Side-chain substitutions in a minibinder against a FluMu prophage protein

The binder covered a patch of the Mu-like prophage FluMu N-terminal domain-containing protein where a pair of arginines led into a glycine turn, with a phenylalanine and a lysine on one side and an acidic helix end on the other. All structures and binding changes described here were computed, and none was checked by experiment.

Target sequence: MIRIISKKDGFRRGGVAHPAKPKDYPDDFFDNEQLEALKNEPMLVVQELADPAGEEGPDSGKGKTKSGKKE

Starting binder, 89 residues: SRYMRAKRLLRELRRALRREFRRLGLPVKSDDDLADYFSKLVLRGRLRNARIRRIYRRLERILGSKNRVIDAVDDFFQDESYFASFMNN

Computed backbone of the complex, before any changes:
């Protein structure tokens, strides 16, 4: 799941207008080139998240603990 | 310059899309409607209007890829000044 929040409501990138609130997209909604452009766009906050509900990726949470735990 | 050629083509594209919506009887609430329609057809390979398809091909040649054309349209139709930054990055 890809979550996108725009700093400006209605800012367009990747062929869509992005709201100023979180909106979620399937992992395959954008191709790899589009996703890289979205990630590099200063107006957008892009998060790659584990899919909700379901038994896919039971170990997906390990990356979050590593980046947040180093002191 | 490549910037000026692309800018002229983007203006032409917007006019052609507005004409196409009128021909199809579709309302245009904003340029977002035009950009949504265009990007959908480009991604699906379904540009059936000959003029719009010709403009797309010229833009793709200048900008390098289908996705760069989509992003240029997003910027230009939203605010023409965004397109100036697009070409510099």
């Amino acid at each position: 799941m890809i979550r996108i929040i725009s700093k400006k409501d209605g800012f367009r990138r990747g062929g869509v207008a992005h709201p100023a609130k979180p909106k979620d997209y399937p992992d395959d909604f954008f191709d790899n080139e589009q996703l890289e452009a979205l990630k590099n766009e200063p107006m957008l906050v892009v998060q790659e998240l584990a899919d909700p509900a379901g038994e896919e990726g039971p170990d997906s949470g390990k990356g979050k603990t590593k980046s947040g735990k180093k002191e | 310059s490549r910037y000026m050629r692309a800018k002229r083509l983007l203006r032409e594209l917007r006019r052609a899309l507005r004409r196409e919506f009128r021909r199809l009887g579709l309302p245009v609430k904003s340029d977002d409607d035009l950009a949504d329609y265009f990007s959908k057809l480009v991604l699906r390979g379904r540009l059936r209007n000959a003029r719009i398809r010709r403009i797309y091909r010229r833009l793709e040649r200048i900008l390098g890829s289908k996705n760069r054309v989509i992003d240029a349209v997003d910027d230009f139709f939203q605010d023409e000044s965004y397109f100036a930054s697009f070409m510099n990055n």

The binder's helix 2 faced the target's Arg12 and Gly15. Its helix 4 ran past target residues Phe11 to Gly15 and also reached Asp31, Glu33 and Gln34, while helix 5 met the target's Lys8 and Phe11. Each candidate was made from the reference, meaning the best design so far, and compared with it. Substituted residues always belong to the binder.

1. Asp32 to Glu and Ile70 to Met greatly reduced predicted binding. Asp32, in helix 2, had formed a salt bridge with the target's Arg12, while Ile70, in helix 4, only grazed its glycine turn. Glutamate keeps the charge but carries it farther out, which may have spoiled the pairing. No reliable complex emerged to show the new contacts, and the starting design remained the reference.

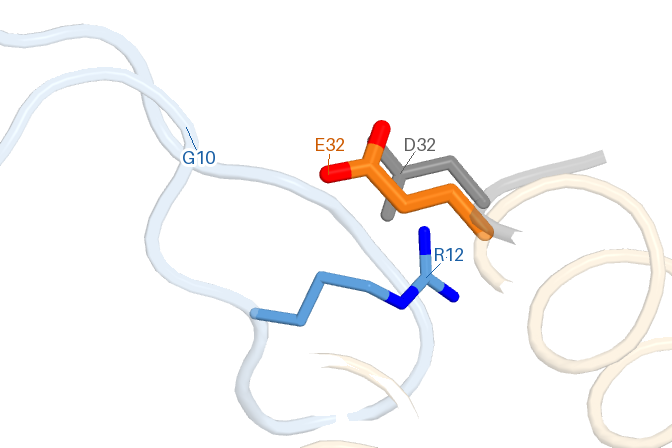
Asp32 to Glu near the target's Gly10 and Arg12, with the old side chain gray, the new one orange and target residues blue. Dashes in these pictures mark polar contacts in a single prediction; the text goes by what most predictions agree on, which may be fewer bonds.

2. With Asp36 to Glu and Ser39 to Met, computed binding went down sharply. In helix 2, Asp36 had paired with the target's Arg12, and Ser39 had hydrogen-bonded to the backbone of its Gly15. Both replacements are longer, and methionine has no hydroxyl, so crowding or a lost hydrogen bond may explain why the binder could not be placed with confidence.

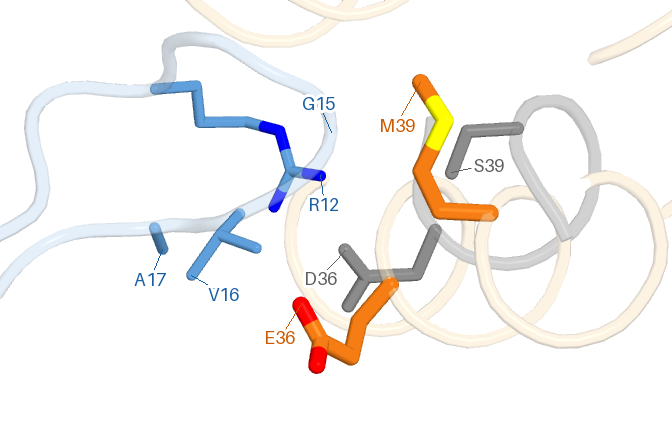
Asp36 to Glu and Ser39 to Met beside the target's Arg12, Gly15 and Val16.

3. Asp36 to Tyr, together with Tyr82 to Trp, lowered predicted affinity. The first removed a charge partner of the target's Arg12. The second, in helix 5, enlarged a ring that had rested on the target's Phe11 and hydrogen-bonded to its Lys8. Either could have mattered, as the new binding geometry was uncertain.

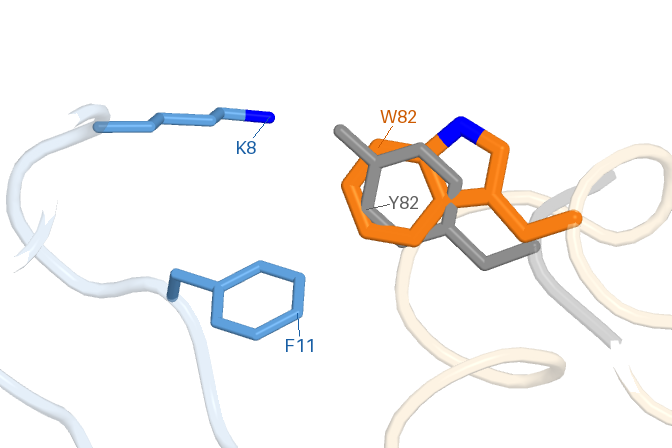
Tyr82 to Trp beside the target's Lys8 and Phe11.

4. Combining Ala35 to Val with Ser65 to Pro reduced predicted binding. Ala35, in helix 2, had sat against the target's Arg12, where a branched side chain might not fit. Ser65, in a loop, had hydrogen-bonded to the target's Glu33, and proline has no donor to offer. The model settled on no dependable arrangement.

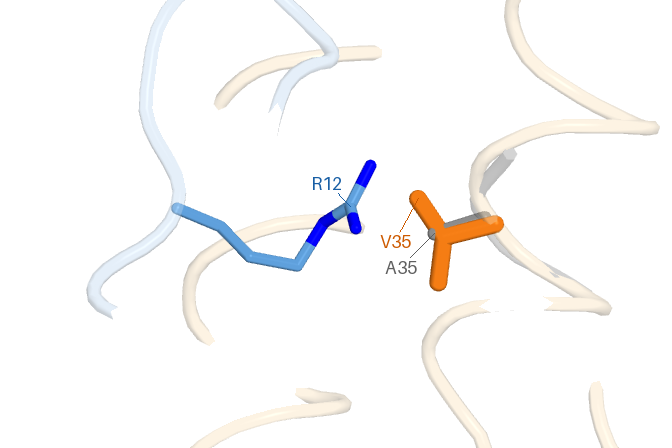
Ala35 to Val next to the target's Arg12.

5. Ala35 to Arg and Asp71 to Ser brought a large decrease in predicted affinity. Asp71, in helix 4, had lain against the target's Arg13 and hydrogen-bonded to the backbone of its Gly14. The pair added a bulky positive group and removed a negative one beside the target's arginines. That is plausibly unfavorable, although the resulting complex was too uncertain to interpret.

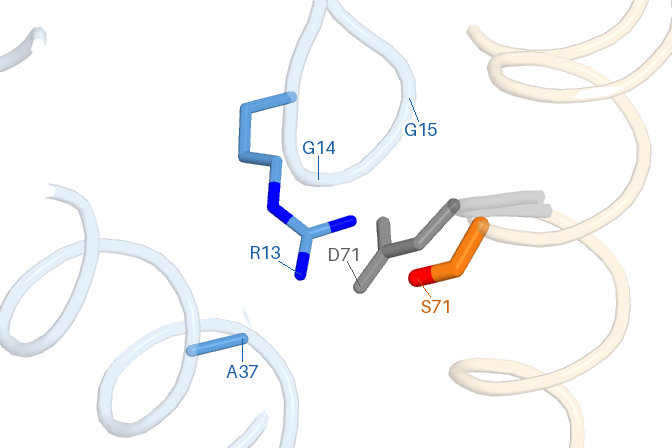
Asp71 to Ser among the target's Arg13, Gly14, Gly15 and Ala37.

6. Computed binding fell steeply for Ala35 to Trp with Asp75 to Trp. Ala35 had fitted against the target's Arg12, and Asp75, in helix 4, had formed a salt bridge with its Arg13. Tryptophan can stack on arginine, but such large rings may have lacked room here, and no credible docking was found.

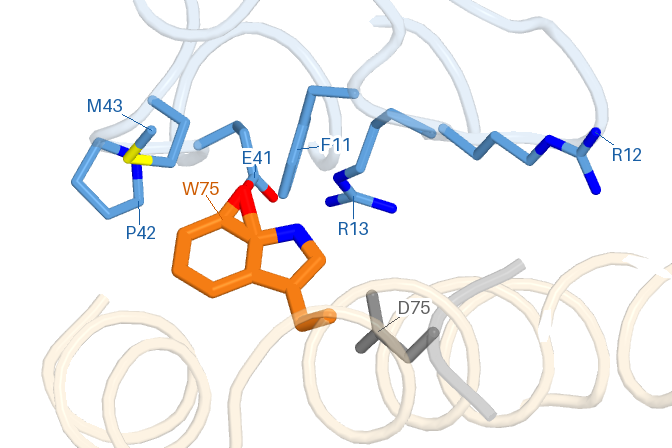
Asp75 to Trp near the target's Phe11, Arg13, Glu41 and Met43.

7. For Asp36 to Asn and Asp74 to Arg, predicted binding was much reduced. Both aspartates had formed salt bridges with the target's Arg12. Asp74, in helix 4, had also nestled against the target's Arg12 and Arg13 and hydrogen-bonded to the backbone at Gly14 and Gly15. Neutralizing one charge and reversing the other probably undid this network, and the binder's position became unclear.

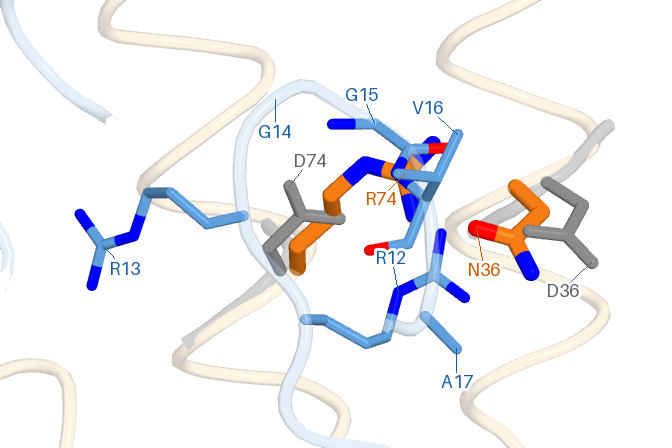
Asp74 to Arg and Asp36 to Asn, laid onto the earlier design's pose, with the target's Arg12, Arg13, Gly14 and Gly15.

8. Predicted affinity decreased when Asp32 to Thr was paired with Ser39 to His. Threonine cannot reproduce the salt bridge to the target's Arg12, and histidine put a ring where a small hydroxyl had met the backbone of its Gly15. Without a trustworthy complex, both explanations remained tentative.

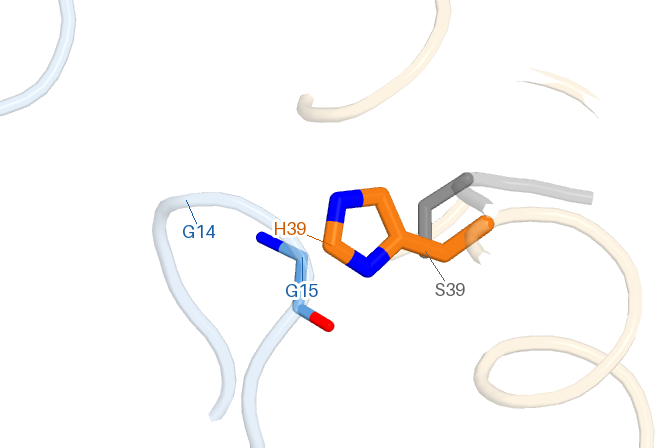
Ser39 to His beside the target's Gly14 and Gly15.

9. Met4 to Leu and Asp32 to Ala sent computed binding down. Met4, in helix 1, had made no lasting contact with the target, so the loss of the Asp32 salt bridge to the target's Arg12 was the likelier cause. The binding mode was poorly defined, however, and an effect on the binder's fold could not be excluded.

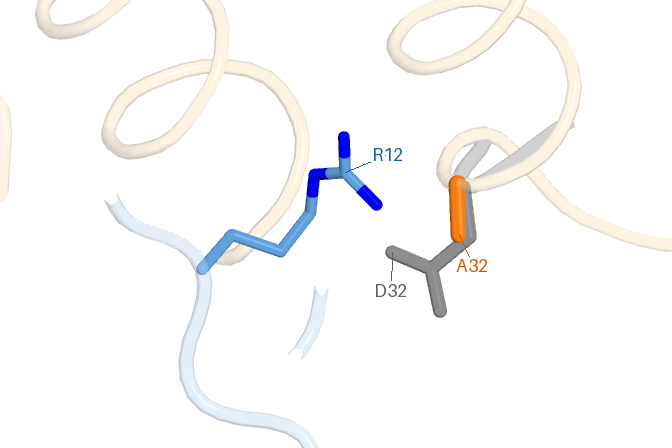
Asp32 to Ala next to the target's Arg12.

10. With Asp74 to Leu and Phe86 to Met, predicted affinity dropped heavily. Phe86, in helix 5, had only brushed the target's Arg13. Leucine resembles aspartate in shape but can neither pair with the target's Arg12 nor accept hydrogen bonds from its glycine turn. The binder found no convincing position, perhaps because those polar groups were left without a partner.

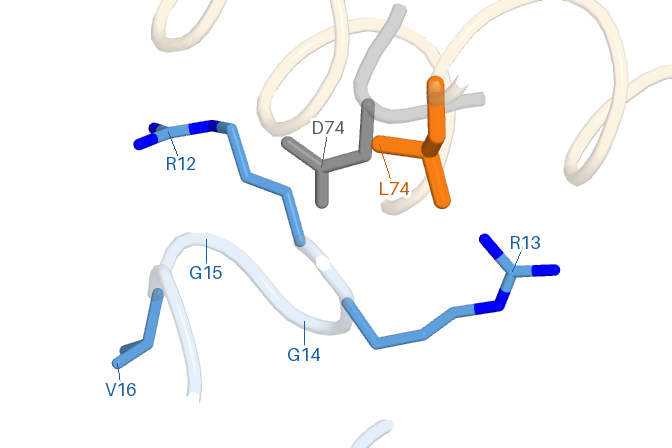
Asp74 to Leu facing target residues Arg12 to Val16.

11. Asp74 to Tyr with Tyr82 to Glu strongly reduced predicted binding. A large neutral ring replaced the compact acid at the target's glycine turn. Glutamate at position 82 might have attracted the target's Lys8, but it gave up the aromatic contact with Phe11. The prediction was too unsure to show what either new residue did.

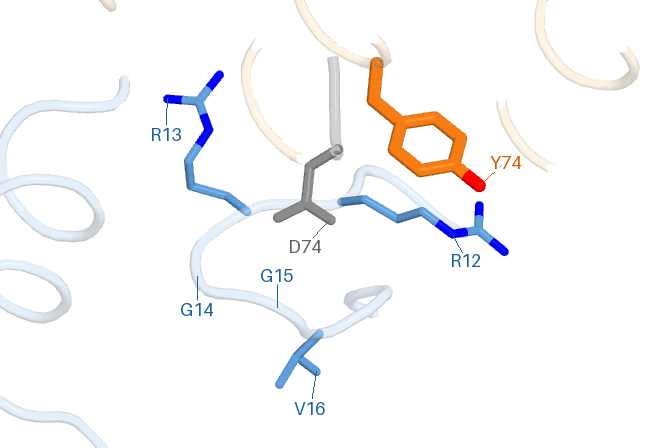
Asp74 to Tyr facing target residues Arg12 to Val16.

12. Asp74 to Glu and Asp75 to Glu produced a large fall in computed binding. The charges that had paired with the target's Arg12 and Arg13 were preserved, yet no well-defined complex resulted. Charge alone was evidently insufficient: an extra methylene may have prevented position 74 from meeting arginine and backbone together, or crowded position 75.

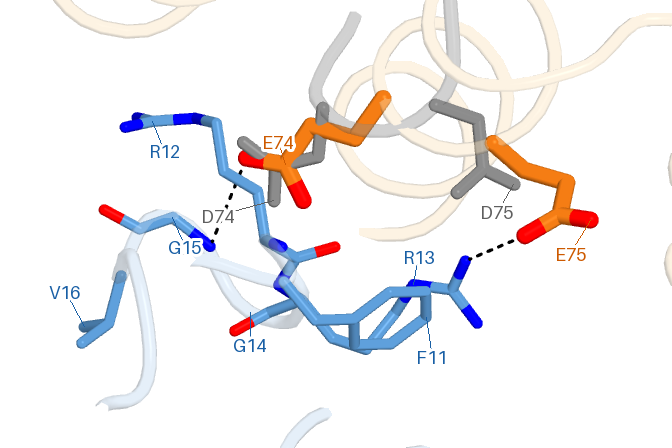
Asp74 to Glu and Asp75 to Glu along target residues Phe11 to Val16.

13. Leu43 to Lys and Asp75 to Ser greatly improved predicted binding. Position 43, in helix 2, only skimmed the target's Gln34 both before and after. Ser75 made a hydrogen bond to the target's Arg13 in place of the salt bridge. Elsewhere, the binder's Ser39 and Asp74 gained close contact with the target's Gly15, and its Gln78 gained a hydrogen bond to the backbone of Gly10. The smaller serine may have let the binder seat more closely, though neither substitution was tested alone. This candidate became the reference, and both were carried forward.

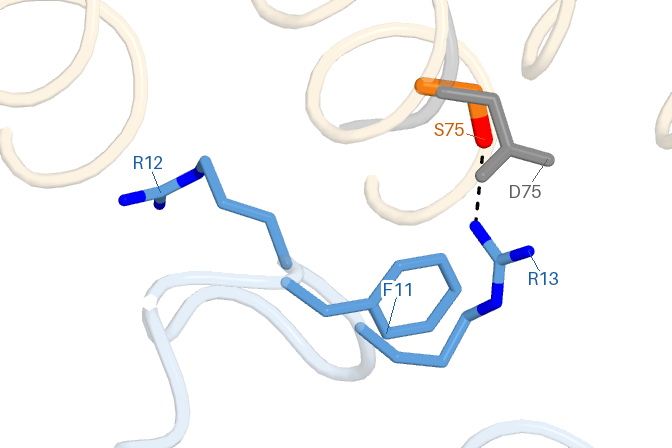
Asp75 to Ser beside the target's Phe11, Arg12 and Arg13.

14. Ala35 to Tyr, with the reversal Lys43 to Leu, sharply decreased predicted affinity. The candidate had no reliable bound position. As with valine, arginine and tryptophan, a larger residue at position 35 may have crowded the target's Arg12. Because both positions changed, the result did not reveal how much Lys43 contributed, and the reference was retained.

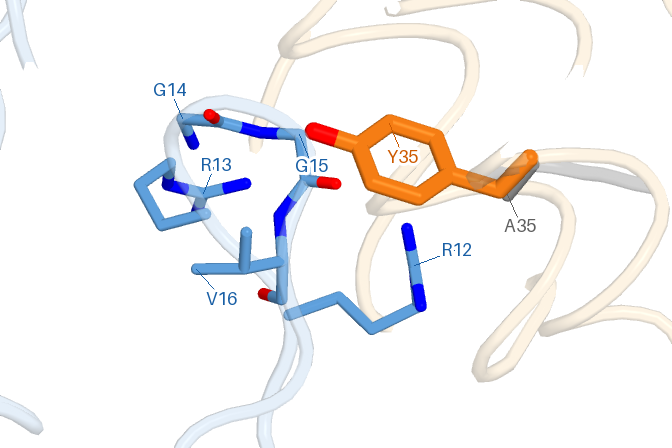
Ala35 to Tyr, laid onto the earlier design's pose, with target residues Arg12 to Val16.

15. With Arg11 to Ile and Tyr56 to Phe, computed binding went up. These positions, in helices 1 and 3, had no persistent target contact before or after, and the binder's Asp74 actually lost its close fit against the target's Gly15. The contacts therefore did not explain the gain. The more hydrophobic residues may have steadied the binder's own fold. Both were kept, making this the new reference.

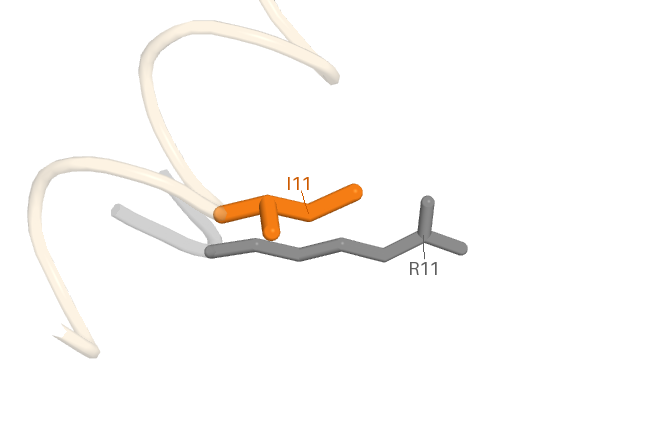
Arg11 to Ile, with no target residue close enough to be drawn.

16. Predicted binding was reduced by Asp32 to Ala with Gln78 to Asp. Ala32 made only glancing contact with the target's Arg12, where there had been a salt bridge. In the reference, Gln78 of helix 4 had hydrogen-bonded to the target backbone at Gly10 and Arg12 and leaned on Phe11 and Arg12. Asp78 hardly reached them, presumably because it is shorter, and it also lacks the amide donor. Neither substitution was kept.

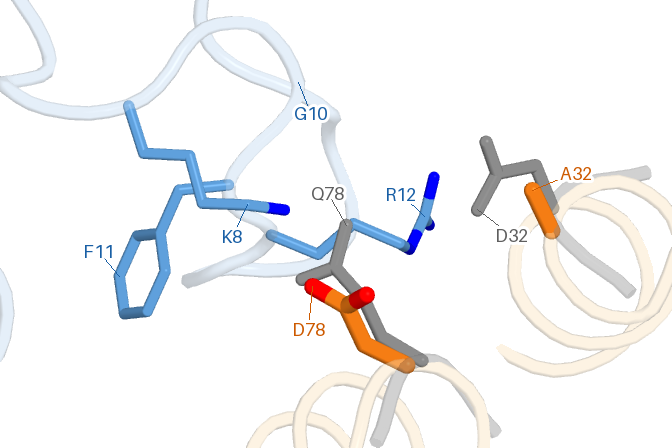
Gln78 to Asp and Asp32 to Ala near the target's Lys8, Gly10, Phe11 and Arg12.

17. Lys43 to Phe and Asn67 to Arg led to a large decrease in predicted affinity. Lys43 had lightly touched the target's Gly14, Phe29 and Gln34, whereas Phe43 grazed only Gln34. Arg67, in helix 4, still lay against the target's Glu33 and Gln34 but lost the hydrogen bonds that Asn67 had made to Asp31 and Glu33. The binder's Ser65 also lost its bond to Glu33. Despite its complementary charge, arginine may have been too long for this site. The reference stood.

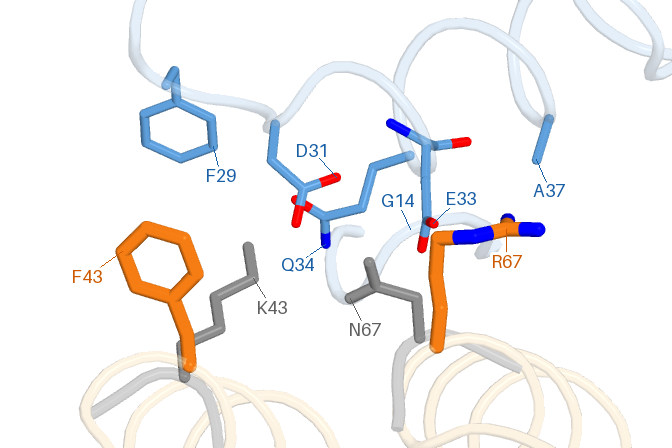
Asn67 to Arg and Lys43 to Phe near the target's Phe29, Asp31, Glu33 and Gln34.

Candidate 15 was the best design overall, carrying Arg11 to Ile, Leu43 to Lys, Tyr56 to Phe and Asp75 to Ser. Its predicted binding was far better than that of the start, and its interface was modelled with confidence.

Final binder: SRYMRAKRLLIELRRALRREFRRLGLPVKSDDDLADYFSKLVKRGRLRNARIRRIFRRLERILGSKNRVIDAVDSFFQDESYFASFMNN

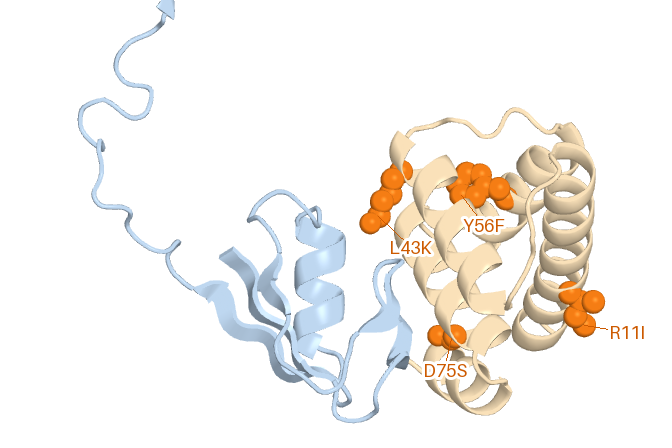
The whole final complex, with the target pale blue, the binder pale orange and side chains that differ from the start as orange spheres.

Since substitutions came in pairs, preferences at single positions are inferences. The predictions favor short acids around the target's Arg12, supplied by the binder's Asp32, Asp36 and Asp74, with a small Ala35 alongside. Asp74 and Asp71 also engage the exposed backbone of the target's glycine turn, against which the small Ser39 fits. At position 75, the predictions favor a compact hydrogen-bonding residue facing the target's Arg13, with no need for a charge.

On one flank, they favor Gln78 for its reach to the target backbone and an aromatic Tyr82 against the target's Lys8 and Phe11. On the other, they favor neutral donors, Ser65 and Asn67, for the target's Asp31 and Glu33. They argue against bulk at positions 35, 39 and 75, against lengthening or removing the acids around Arg12, and against trading a well-placed hydrogen bond for opposite charge alone.